# Side-chain swaps in a minibinder against a Xanthomonadaceae DUF4166 domain-containing protein

Target sequence: MTPTLFQRLLGAEFYHLSPQVKALHSQSGQFVWRGLSTIERGNGLLARLACSVARLPPSMREVPVSVAFTCDNARETWQRSFNGVPMYSRLALDAGRLHERLGLMSFRFRLYRIGADLHWVAEEAKFLGLIPLPAFWCEGMRCREFASDGRYCFMVEARLPWFGQLIHYQGWLMPDDGKPAD

Starting binder, 63 residues: DDDDDWDEEDAIEEFFDAFERIVDDDDGDDEEFYAVVEFLERYFGKNYPLFRRHLRRFLRRRR

## The site

The site on the DUF4166 protein was largely hydrophobic. A helical stretch presented L45, L46, L49 and V53, with R48 and R55 nearby, while a second surface ran from F127 to W137, joined by L104. The binder approached with three helices.

All structures and binding effects described here came from a predictive model, and none was tested in a laboratory. Each step was compared with the parent, the best design up to that point. Labels such as L45 denote target residues, and binder residues are given by position.

## Helix 1 and the target's helical face

Step 1 swapped A to I at position 18, N to Q at 47 and Y to N at 48. The alanine had grazed L49 and S52, the asparagine had no stable partner, and the tyrosine lay against I131. With these swaps, the model suggested, the binder may well bind more avidly, and it became the parent. The isoleucine reached V53, plausibly filling hydrophobic space, while positions 47 and 48 made only light contact. No swap could be credited alone.

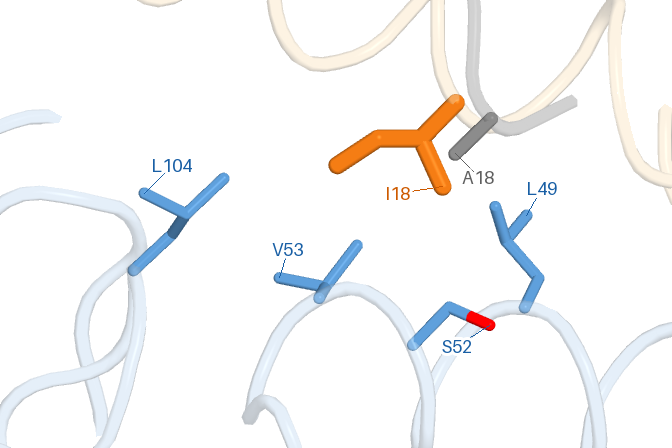
A to I at binder position 18 is shown near target L49, S52, V53 and L104, with the old side chain gray, the new one orange and target residues blue. These views use one predicted model apiece and draw its polar contacts as dashes; the text counts only contacts that most of the models share.

Step 2 swapped F to W at position 15, which had touched L49, V53 and F127, and F to Q at 33, beside L45. The pair was predicted to be unfavorable for binding and was dropped. The glutamine still met L45, but the tryptophan lost V53, perhaps because its larger ring fitted poorly.

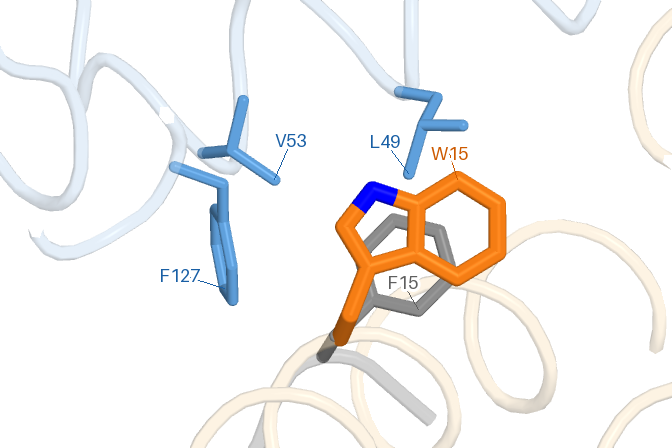
F to W at position 15 is shown with target L49, V53 and F127.

Step 3 swapped D to S at position 2, E to A at 8 and A to V at 11. The first had no partner, and the others rested on L130 and L128, respectively. Once these were introduced, the predicted interaction persisted essentially unaltered, and the parent stayed. Position 8 loosened from L130, while the valine kept L128, apparently adding little.

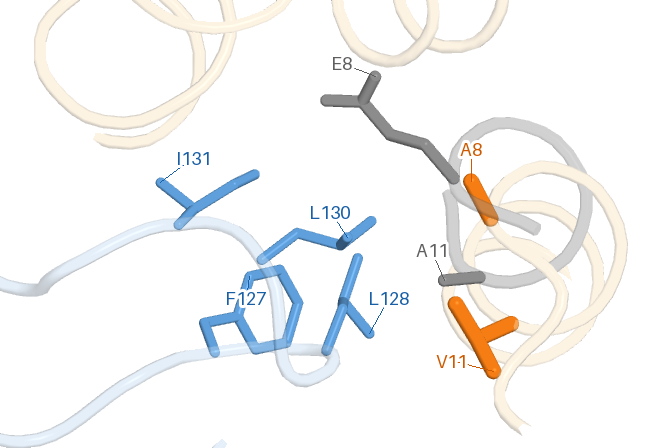
A to V at position 11 and E to A at 8 are shown with target F127, L128, L130 and I131.

Step 4 swapped I to N at position 18, against V53, and Q to T at 47, which had brushed P132. Basically, this pushed predicted binding downward, and neither swap was kept. The asparagine only skimmed S52 and the threonine lost contact. A polar amide probably made a poor partner for V53.

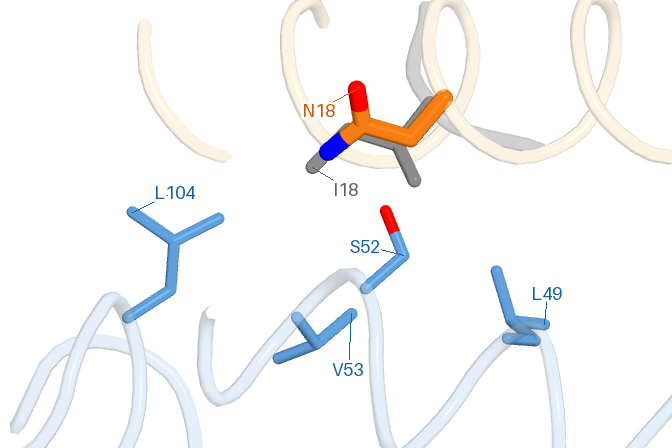
I to N at position 18 is shown with target L49, S52, V53 and L104.

## Around target L45, R48 and W137

Step 5 swapped I to V at position 22, against R48 and L49, and F to V at 39, against W137 and F163. Predicted binding was better than that of the parent, and both swaps were carried forward. Each valine kept its partners, while positions 23 and 26 gained L45 and position 43 gained W137. Smaller side chains may have let the helices settle closer.

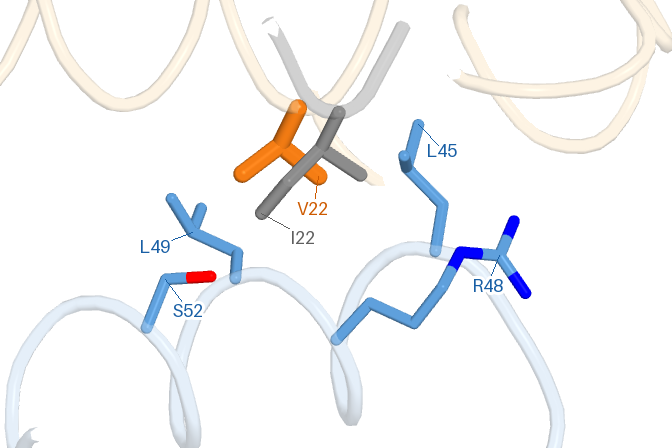
I to V at position 22 is shown with target L45, R48, L49 and S52.

Step 6 swapped D to E at position 25 and G to V at 28, neither previously in steady contact. With these, the binder was expected to bind more avidly, and it replaced the parent. The glutamate remained free, but the valine met L45, making added cover for that leucine the likelier explanation.

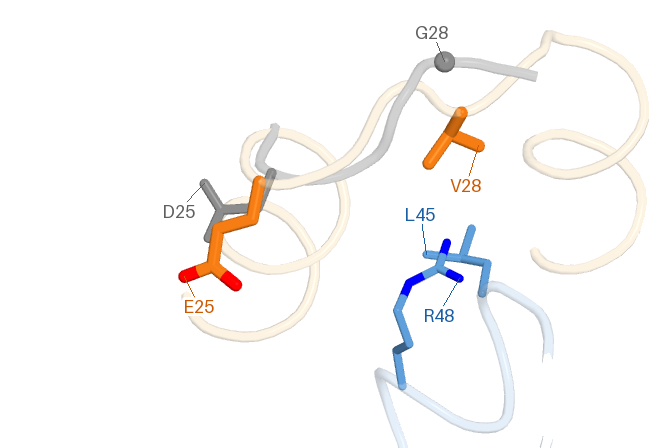
G to V at position 28 and D to E at 25 are shown with target L45 and R48.

Step 7 swapped D to E at position 26, F to H at 33 and Y to W at 43. These had formed a salt bridge with R48, grazed L45, and lain against P134, F136 and W137, respectively. The set was computed to be highly unfavorable and was discarded. The bridge survived and the histidine met L45, but the pose shifted. The tryptophan left F136 and W137 and hydrogen-bonded to the P132 backbone, suggesting that it could not occupy the tyrosine's place.

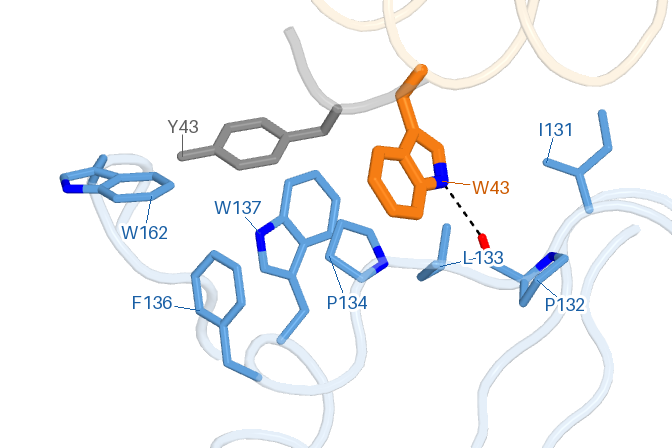
Y to W at position 43 is shown with target I131 to P134, F136, W137 and W162.

Step 8 swapped D to N at position 26, the partner of R48, and V to I at 39, against W137 and F163. Afterward, the modelled interaction remained about the same, so the parent stood. The isoleucine traded F163 for W162, and a hydrogen bond replaced the salt bridge, implying that the charge was dispensable.

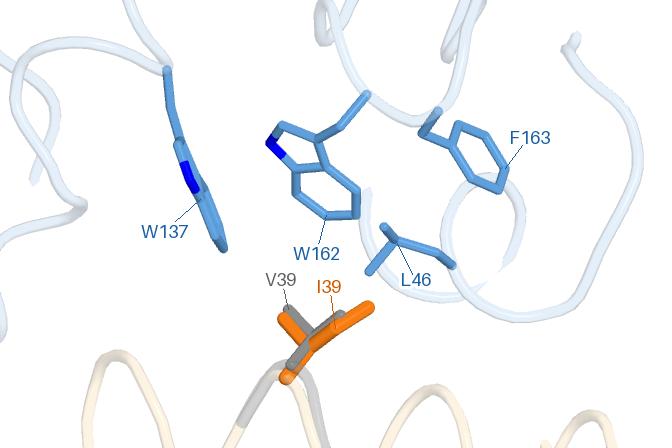
V to I at position 39 is shown with target L46, W137, W162 and F163.

## The binder's N terminus and helix 1

Step 9 swapped D to S at position 1, D to N at 3 and A to V at 11. The aspartates had paired with R90 and R101, and the alanine had touched L128, L130 and I131. This pushed predicted binding essentially nowhere, and the parent was retained. The valine exchanged I131 for F127. Both salt bridges vanished, so these terminal charges probably contributed little.

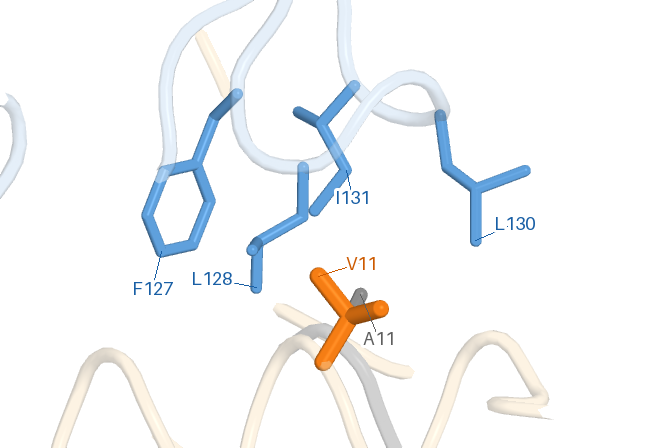
A to V at position 11 is shown with target F127, L128, L130 and I131.

Step 10 swapped D to Q at position 1, paired with R90; E to M at 8, glancing off L130; and V to W at 22, against R48 and L49. Computed binding was far worse than the parent's, and the swaps were dropped. The methionine gained L128 and the tryptophan hydrogen-bonded to the L45 backbone, but the pose moved and position 11 lost L128 and L130. Bulk at position 22 may have displaced the helix.

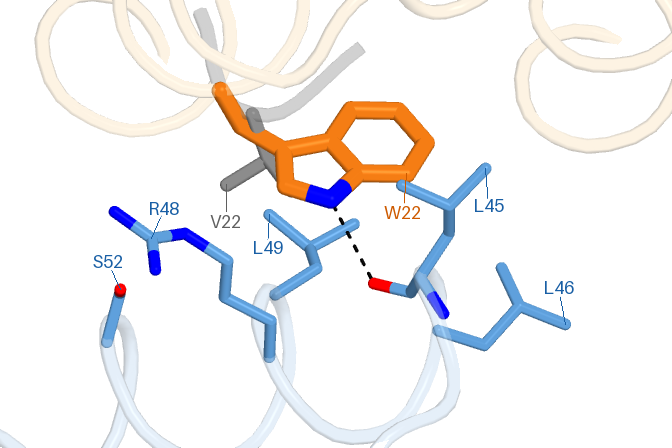
V to W at position 22 is shown with target L45, L46, R48, L49 and S52.

Step 11 swapped D to A at position 7, E to Y at 14 and F to I at 15. These had brushed L130, touched L128, and contacted L49 and F127, respectively. With these swaps, the binder was predicted to bind much less avidly, and the parent remained. The tyrosine met L104, while the isoleucine kept only F127, seemingly too short to span both target surfaces.

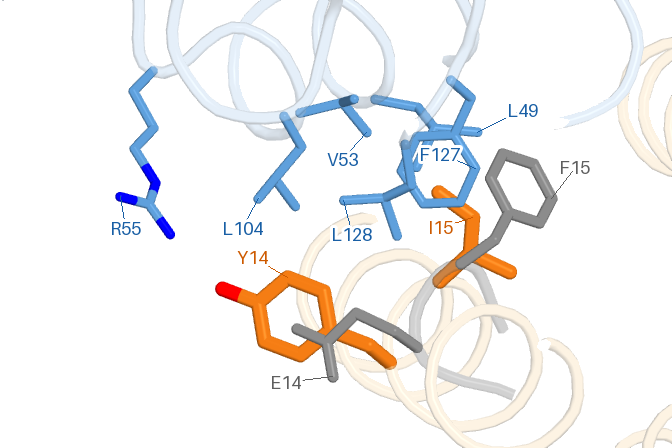
F to I at position 15 and E to Y at 14 are shown with target L49, V53, R55, L104, F127 and L128.

Step 12 swapped E to L at position 14, beside L128; V to N at 22, against R48 and L49; and E to N at 32, which had touched G44 and hydrogen-bonded to the L45 backbone. The combination was strongly unfavorable for predicted binding and was set aside. The leucine added F127, but position 22 gave up L49 for hydrogen bonds to R48 and S52, and position 32 lost contact. The new polar bonds probably did not repay those losses.

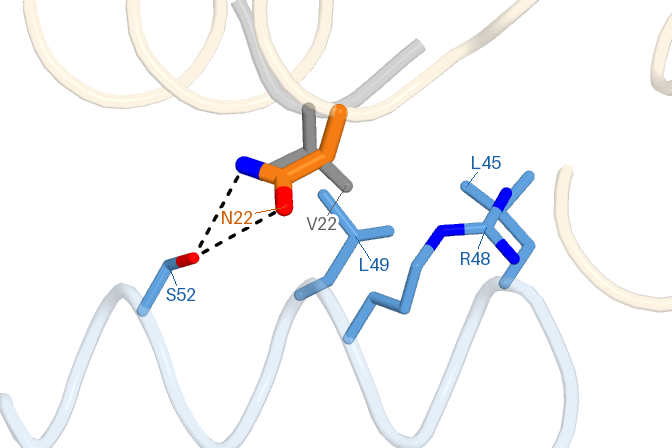
V to N at position 22 is shown with target L45, R48, L49 and S52.

## The two ends of the interface

Step 13 swapped I to L at position 12, against I131, and E to Y at 32, bonded to the L45 backbone. Once these were introduced, the predicted interaction weakened sharply, and neither was kept. The model could not place the binder reliably, so contacts offered no explanation. Chemically, glutamate suits the exposed backbone amides at a helix start, which tyrosine would cap poorly.

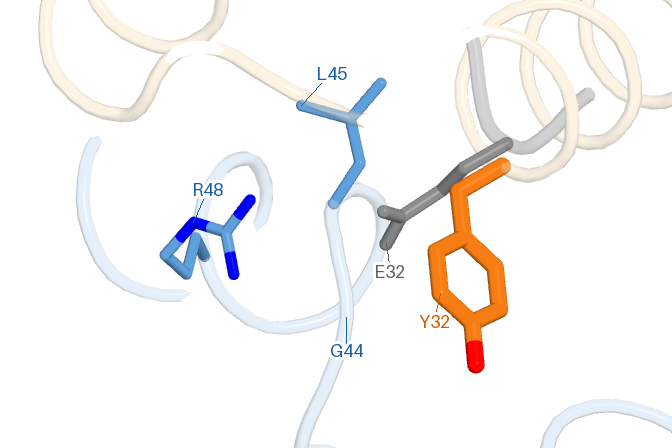
E to Y at position 32 is shown with target G44, L45 and R48.

Step 14 swapped E to A at position 8, D to G at 26 and D to S at 29. These had grazed L130, bridged to R48 and lacked a partner, respectively. Basically, the swaps pushed predicted binding upward, giving a new parent. The alanine settled on L130, the glycine only brushed R48, and the serine stayed free. Position 14 gained L104 and a salt bridge with R55, and position 15 regained V53. The alanine had brought no gain in step 3, so the loop swaps may have helped helix 1 reseat.

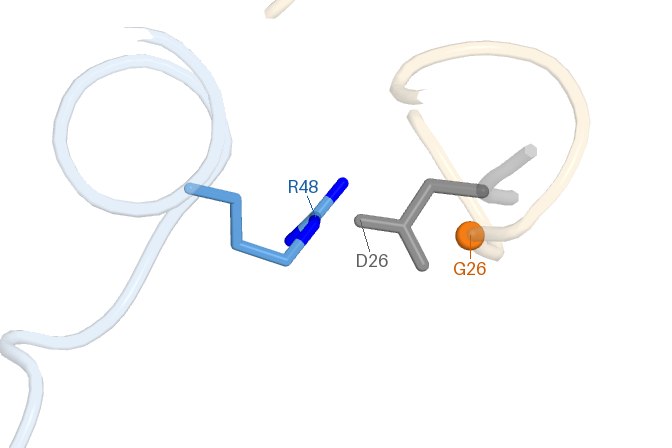
D to G at position 26 is shown with target R48.

Step 15 swapped D to Q at position 2, which was free; I to K at 12, against L128; and F to N at 44, among F127, I131, L133 and W137. Predicted binding fell far below that of the parent, which was kept. The pose shifted, the lysine met I131, and the asparagine only skimmed P132 and P134. Removing the ring probably left a hydrophobic hollow unfilled.

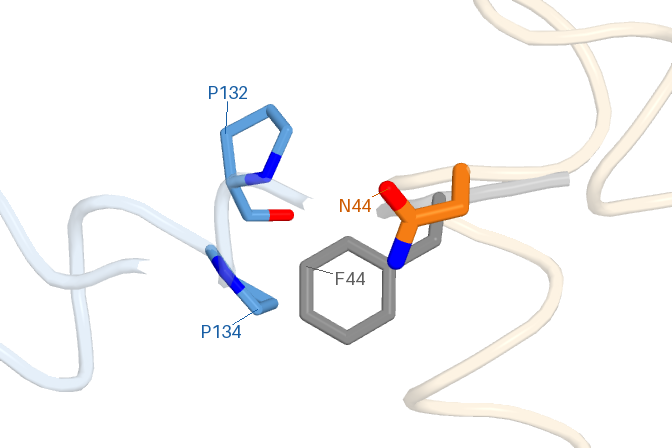
F to N at position 44 is shown with target P132 and P134, the old binder laid onto the new pose.

Step 16 swapped I to V at position 12, against L128; E to V at 14, touching L104 and paired with R55; and Q to L at 47, touching I131 and bonded to the P132 backbone. With these, the binder was expected to bind far less avidly, and it was discarded. In an altered pose, position 12 merely grazed I131, position 14 moved to F127 and L128, and position 47 lost contact. Hydrocarbon side chains could not replace either polar link, which likely contributed.

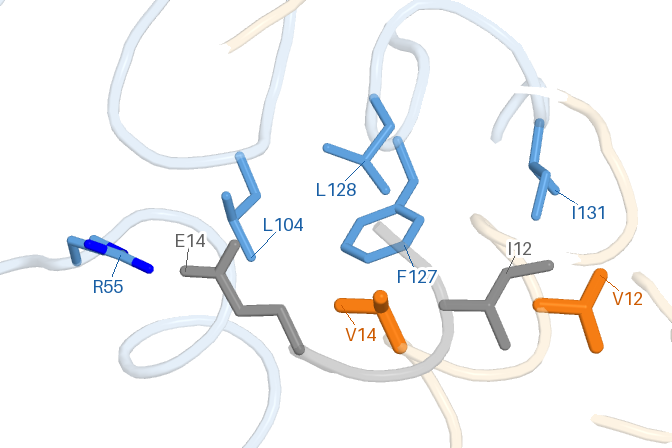
E to V at position 14 and I to V at 12 are shown with target R55, L104, F127, L128 and I131.

Step 17 swapped A to G at position 8, E to A at 14 and V to T at 28, whose partners had been L130, R55 with L104, and L45, respectively. The set was modelled as very unfavorable and was dropped. The glycine and alanine made only faint contact, and the threonine left L45 to hydrogen-bond with R48. Lost packing, the missing salt bridge and glycine's low helix propensity could all have mattered.

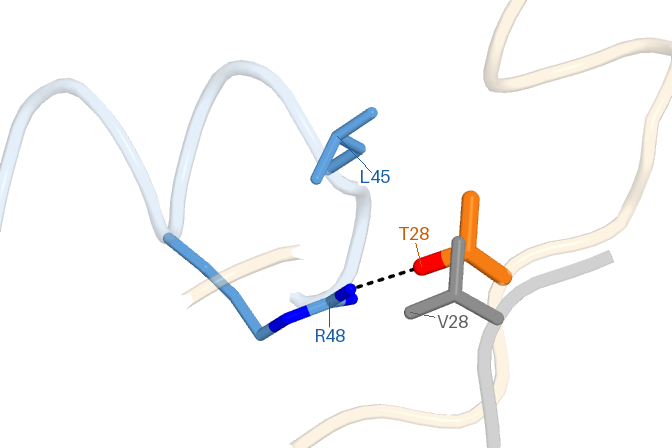
V to T at position 28 is shown with target L45 and R48.

Step 18 swapped Y to W at position 43, against P134 and W137, and F to H at 51, against F127, L128 and I131. Once both were introduced, the computed interaction weakened greatly, and the parent stood. The pose shifted and the more polar histidine lost contact. As in step 7, the tryptophan bonded to the P132 backbone and left W137, again suggesting a poor fit.

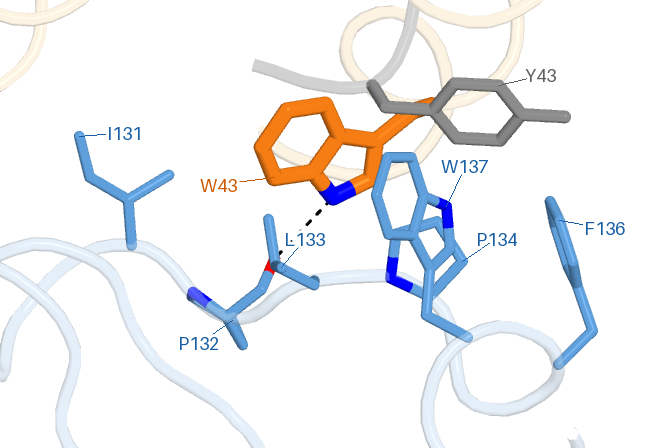
Y to W at position 43 is shown with target I131 to P134, F136 and W137.

## The overall interface

The best design came from step 14 and carried the swaps of steps 1, 5, 6 and 14. Its predicted binding was far better than that of the starting binder, and its interface was modelled with confidence.

Final binder: DDDDDWDAEDAIEEFFDIFERVVDEGDVSDEEFYAVVEVLERYFGKQNPLFRRHLRRFLRRRR

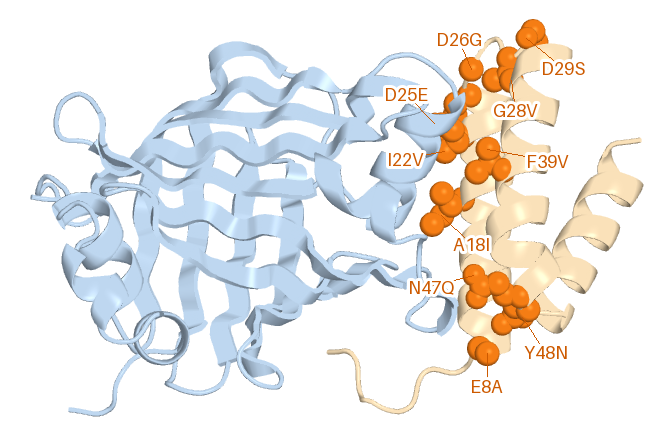
The whole final complex is shown with the target pale blue, the binder pale orange and side chains that differ from the start as orange spheres.

The predictions favored a close hydrophobic fit, although grouped swaps left individual contributions uncertain. On the target's helical face, they favored F at binder position 15 spanning L49, V53 and F127, I at 18 against V53, and compact valines at 22 and 28 beside L49 and L45. On the second surface, they favored I at 12, V or I at 39, Y at 43, and F at 44 and 51.

The preferred polar residues were E at 14 near R55, E at 32 on the L45 backbone, and Q at 47 on the P132 backbone. Salt bridges from positions 1, 3 and 26 appeared dispensable. The predictions argued against tryptophan at 15, 22 or 43, and against polar side chains at 12, 18, 22, 28, 44 or 51, even where these made a new hydrogen bond.